# Substitutions in a nanobody directed at a PIN domain

The target is a bacterial PIN domain-containing protein, possibly a single domain of a longer chain.

Target sequence: MPGITFDAGGLIAVDRHERRITVLLARASETRARVTIPASVLAQAIRKPERQVRLARLIRQPTTDVIDLDRVDATHVGRLLAVSGTADIVDAHVVVCARRAHQRVVTSDPDDLLRLDPSLEVLVV

Starting nanobody sequence: DVQLVESGGGLVQPGGSLRLSCAYSGSTSNIKFMDWYRQAPGKERELVAGIGIGDGNYADSTNYADSVKGRFTISRDSAKNTVYLQMNSLKPEDTAVYYCNAFALVGIDLYDYWGQGTQVTVSS

Computed backbone of the complex, before any changes:
């Protein structure tokens, strides 16, 4: 079963215990859906990790994959930015991870992601 | 699939009251929240009030935009599959098209269903 990829807005919603993301995560846990978090997204969402207990719990789940921005993905990100004429490395990393995993992106603001890839499937929270 | 039918909009004087209704039908067992949004000309659609549906942890829990707290009340009649927005002490800035929204979760898929909207005009 395909899972979900988070962007920073999605993780911030988790941190804030927002109602839409809370019901989504409960369902993802029940169905053991895979969760993908690009490590670059963590840099945007984490500030005081000792107080962000909901993010810490999500990251530790055995069904959560945290994906580094390694040399291969950095190349894919760079090519995507060049083709799209944009500069947001983290959004591009989200798109690269979601494409590879065949996952929908959980986001609070899909516009920038859809500029990078108009065919991207999104779950707006 | 979920169908939403709004009613109750109209023209009212400042200080007056209206009650909006939203009847929902179809595949309703997956609905988690029923919300009212509004959109004034030239403005973004904004959440006005929401209510939790079903028998889970969020059942009947309500939330309101700050601009309407104390004046608007959201409620539901589960026997009639209908959500209401009681709008009291109406002001000209409440003028907008009001939309009913159903938020549903099927597996890990999110669905938003929207009604056609109903016009509320507050004018002397």

The site centers on a helical stretch of the target in which three arginines, R19, R20 and R27, lie among the uncharged T22, V23, L24 and A28. Strand residues R104, L123 and V124 and loop residues such as H17 and V125 extend the surface. All structures and effects of substitutions described here come from computational prediction, not measurement. Each variant is built from, and compared with, the best design so far, called the incumbent.

## CDR3 along the helix and strands

G107M, in the nanobody's CDR3, is predicted to be strongly deleterious. G107 forms a backbone hydrogen bond with target R27, but the methionine variant cannot be placed reliably on the target. The loop may need the small size or backbone freedom of glycine here.

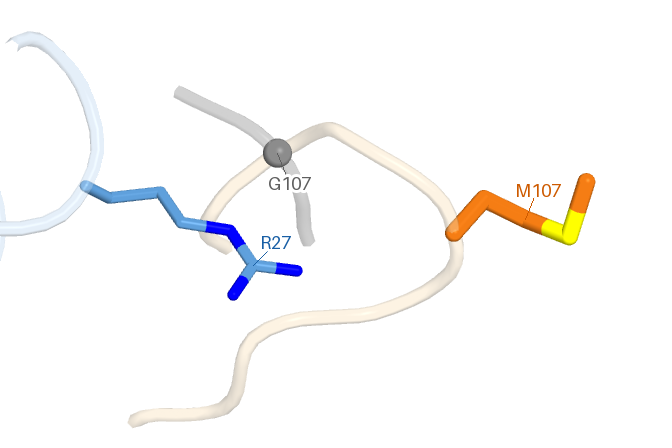
G107M is shown beside target R27, with the variant laid onto the earlier pose; in close-ups the old side chain is gray, the new one orange and target residues blue. Each close-up shows one of several predicted models, with close polar atoms joined by dashes; the discussion ignores those that don't recur across predictions.

F103Y is expected to reduce affinity sharply. The nanobody's F103 rests against target R20, and adding a hydroxyl leaves the complex without a dependable model. One possible reason is that the polar group finds neither room nor a partner.

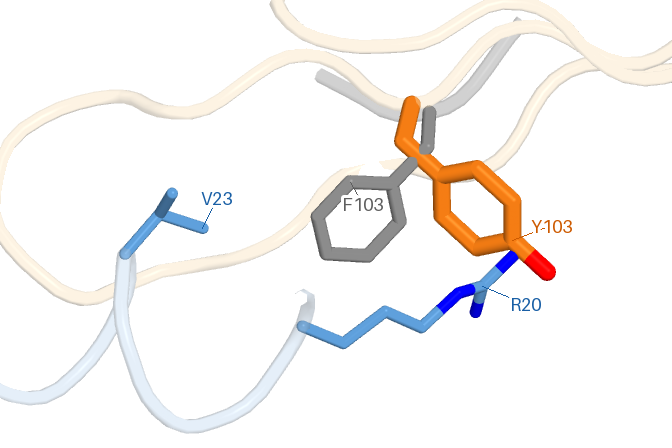
F103Y is overlaid on the earlier pose, with target R20 and V23.

Lengthening an acidic side chain by D112E is computed to be highly unfavorable. D112 of CDR3 forms a salt bridge with target R20, whereas the variant's placement is uncertain. Because glutamate keeps the charge, the result suggests that the reach of the carboxylate matters.

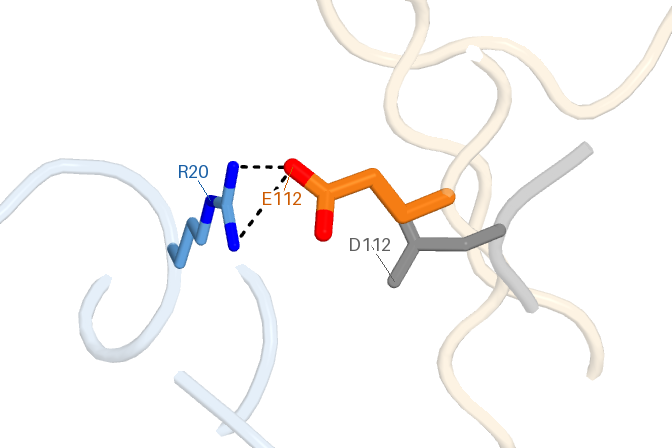
D112E is drawn with target R20.

L110F is predicted to be neutral. The nanobody's leucine contacts target L123, and phenylalanine spreads onto R20, L24, V124 and V125 as well. The broader contact brings no evident advantage, so the starting design remains the incumbent.

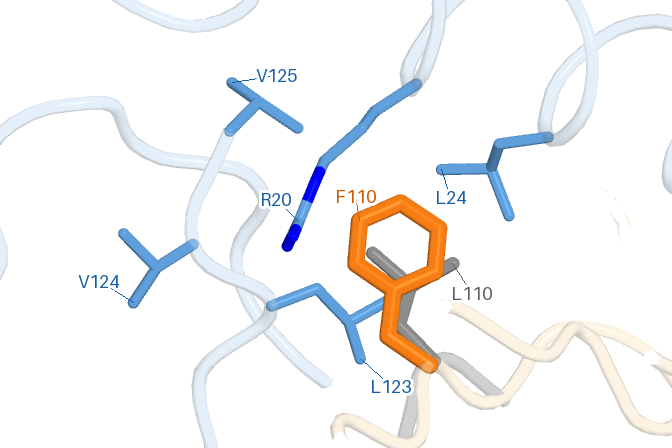
L110F appears among target R20, L24, L123, V124 and V125.

## CDR1 and CDR2 around target R19

D35W, in CDR1, is predicted to diminish binding greatly. The aspartate pairs with target R19 in a salt bridge, and no trustworthy arrangement emerges with tryptophan. Lost charge, added bulk or both could be responsible.

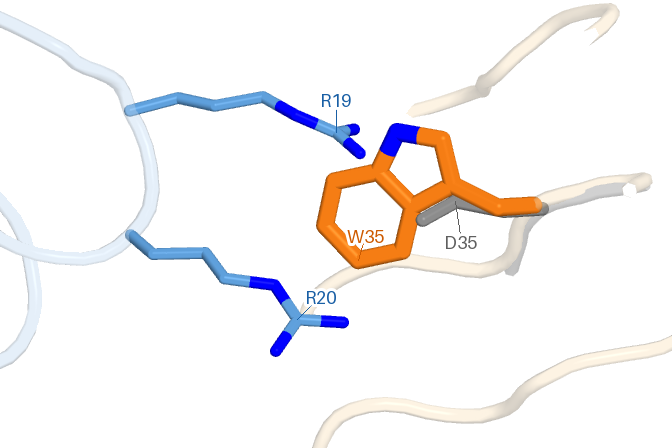
D35W is superimposed on the earlier pose beside target R19 and R20.

In CDR2, Y58F is expected to enhance affinity. Tyrosine lies against target T22 and V23; phenylalanine keeps both contacts and adds R19. Without its hydroxyl, the ring may settle more easily against the nonpolar part of the arginine side chain. This variant becomes the incumbent.

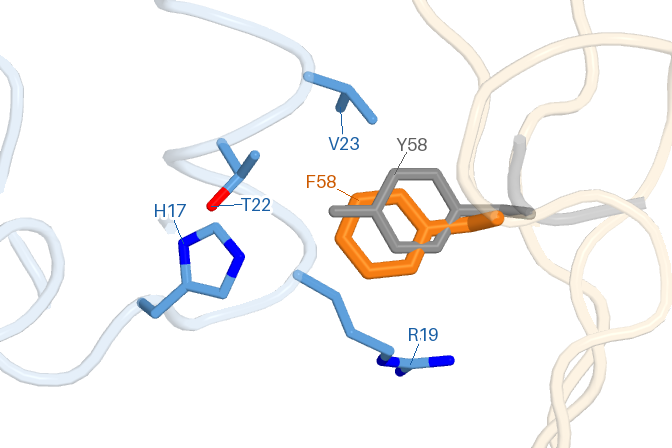
Y58F is shown with target H17, R19, T22 and V23.

## The two ends of the helical site

The CDR3 substitution I108L is computed to be favorable. Isoleucine in the incumbent contacts target L24, R27, A28 and R104, while leucine keeps the first three and exchanges R104 for M1. The two side chains are isomers, so moving the branch away from the backbone probably improves the fit. I108L is carried forward with Y58F.

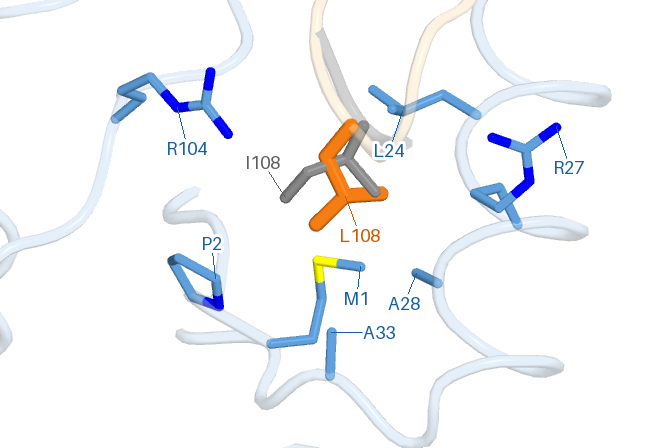
I108L is drawn with nearby target residues, including M1, L24, R27, A28 and R104.

The variant combining G50S in CDR2 with N101S in CDR3 is far inferior by the score. G50 only grazes target R19, and S50 makes a hydrogen bond to it. Meanwhile, the slight contact of N101 with target R20 gives way to no stable contact at S101. Nanobody F58 loses its packing against R19, and K32 gains contact with target V23. The new hydrogen bond may disturb the arrangement around R19, but the effects of the two substitutions cannot be separated.

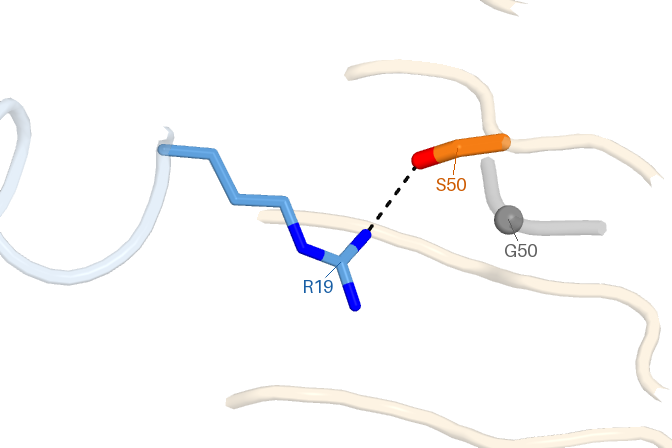
G50S is shown next to target R19.

F103W is expected to leave affinity about unchanged. Tryptophan retains the contact with target R20 and also reaches V23, as does nanobody K32. Since this larger ring is tolerated, the earlier tyrosine result more likely reflects the placement of its hydroxyl than bulk alone. The incumbent keeps F103.

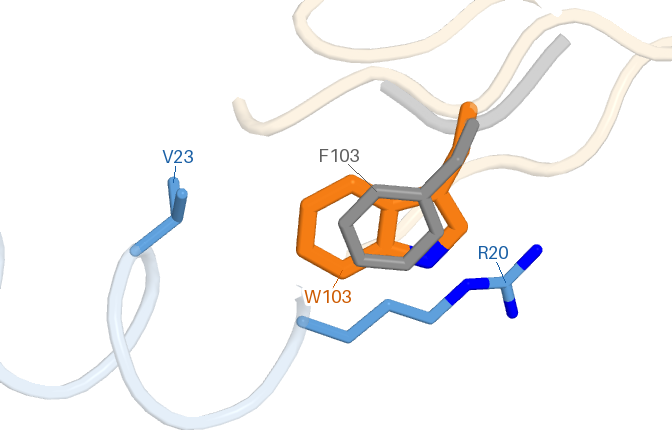
F103W appears with target R20 and V23.

L108F is predicted to be deleterious. The ring keeps leucine's contacts with target M1, R27 and A28 and adds I4 and A33, but gives up L24. Nanobody K32 and F103 both gain contact with target V23. These additions apparently do not make up for leucine's fit against the helix.

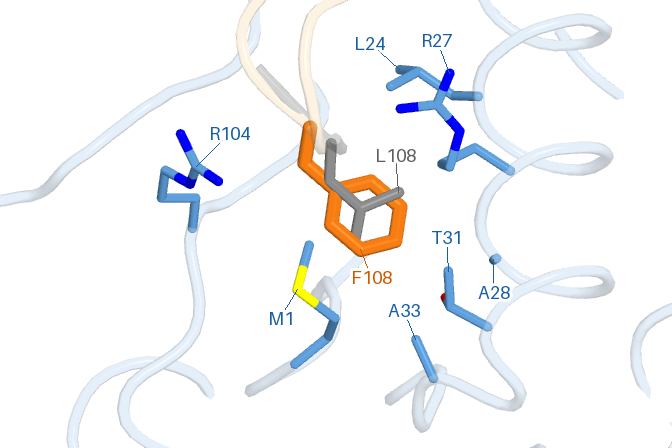
L108F is shown amid target residues including M1, L24, R27, A28 and A33.

At the same position, L108T is expected to reduce affinity markedly. Threonine only brushes target M1 and R27, and the nanobody shifts. Its L105 leaves target V23 and L24, while F33 packs against target R20 and D35 forms a salt bridge with it. A like-charge approach of nanobody K32 to target R27 disappears, but another arises between nanobody E44 and target D109. A short, polar side chain seems unable to anchor this part of CDR3, and L108 stays.

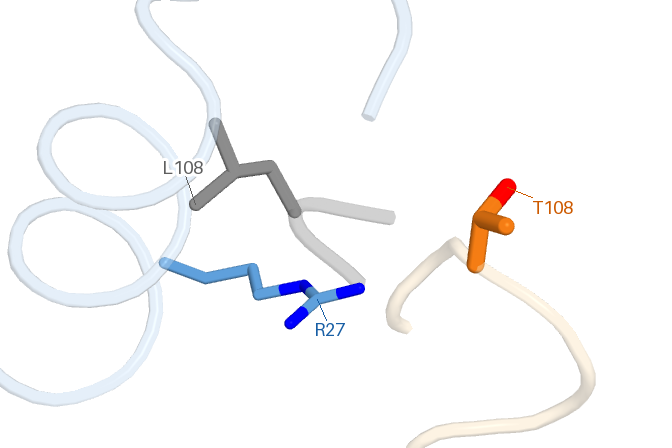
L108T is drawn with target R27, with the old binder laid onto the new pose.

## The CDR2 edge and the target's C-terminal patch

Together, N57E and L110F are predicted to boost binding. In CDR2, N57 has only marginal contact with target T22 and A26, whereas E57 forms a hydrogen bond with H17. F110 again extends from target L123 to R20, L24, V124 and V125. The earlier neutral result for L110F points toward N57E, but that comparison used a different incumbent, and N57E is not tested alone. Both substitutions enter the incumbent.

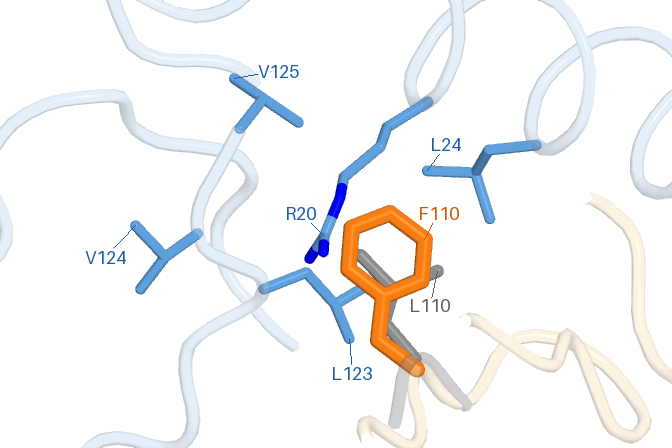
L110F is pictured against target R20, L24, L123, V124 and V125.

F110Y is computed to be strongly unfavorable. Tyrosine still packs against target R20 and L24 and adds a hydrogen bond to the R20 backbone, but it loses L123, V124 and V125. Satisfying the hydroxyl may draw the ring away from this hydrophobic patch.

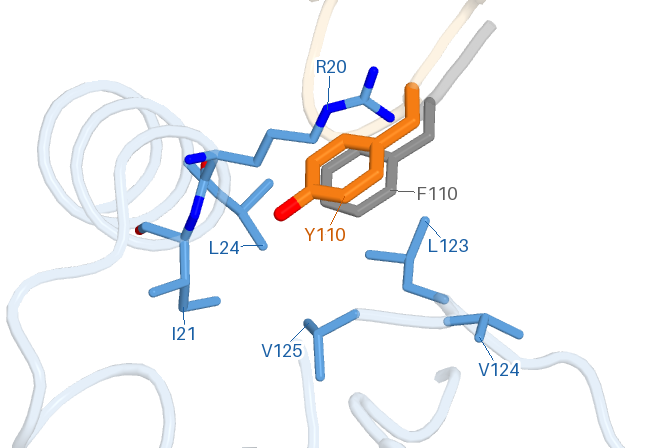
F110Y is shown with target R20, I21, L24, L123, V124 and V125.

Pairing F58G with D109S is predicted to diminish binding severely. Glycine loses the ring's contacts with target R19, T22 and V23, and serine in CDR3 replaces a salt bridge to target R104 with a hydrogen bond. Nanobody F33 also parts from target V23, and E57 from H17. Either the missing ring or the missing charge could contribute.

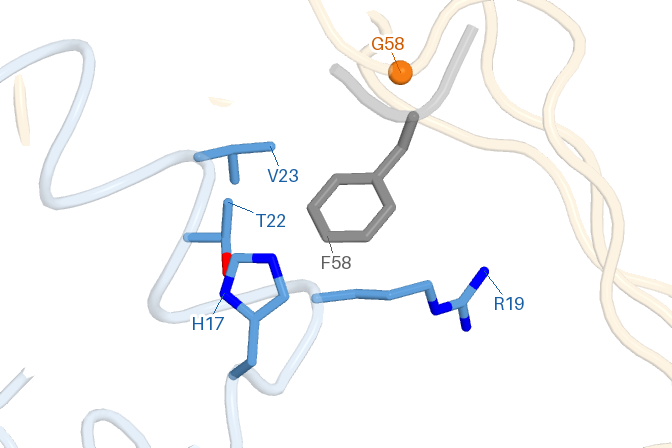
F58G is drawn beside target H17, R19, T22 and V23.

The variant carrying D35E and F58E is far inferior by the score. In the incumbent, D35 forms a salt bridge with target R19, and F58 covers R19, T22 and V23; with two glutamates, no reliable binding mode is found. Negative charge near an arginine seems insufficient without suitable shape, although neither substitution can be blamed individually.

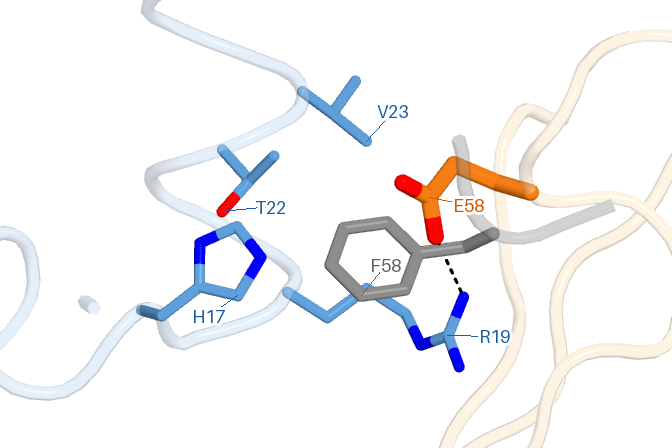
F58E appears with target H17, R19, T22 and V23.

## The interface as a whole

The best design carries N57E, Y58F, I108L and L110F. It is far superior to the starting nanobody by the score, and its interface is predicted with confidence.

Final sequence: DVQLVESGGGLVQPGGSLRLSCAYSGSTSNIKFMDWYRQAPGKERELVAGIGIGDGEFADSTNYADSVKGRFTISRDSAKNTVYLQMNSLKPEDTAVYYCNAFALVGLDFYDYWGQGTQVTVSS

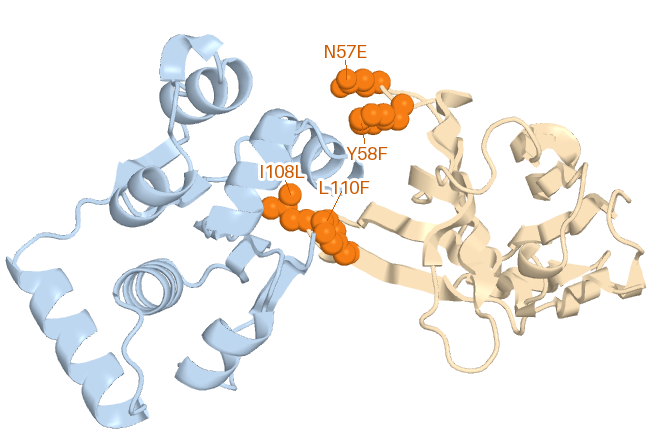
The final complex shows the target in pale blue and the nanobody in pale orange, with side chains that differ from the start as orange spheres.

The predictions favor a binder that meets the target's arginines with well-placed aspartates: D35 for R19, D112 for R20 and D109 for R104. Hydrogen bonds from nanobody N63 to target R19, E57 to H17 and the G107 backbone to R27 accompany these pairs.

They also favor nonpolar side chains along the helix. Nanobody F33 and F58 cover target R19 and V23, phenylalanine or tryptophan at 103 lies against R20, and L105 and L108 meet L24 and R27. At binder position 110, phenylalanine spans the helix and the C-terminal patch, although leucine performs similarly in the starting design.

The changes to avoid, by prediction, are tyrosine at 103 or 110, methionine at 107, glutamate at 112, tryptophan at 35, and phenylalanine or threonine at 108. The pairs G50S/N101S, F58G/D109S and D35E/F58E are also disfavored. On this surface, an added contact or hydrogen bond is no assurance of a predicted gain, especially when existing packing is lost.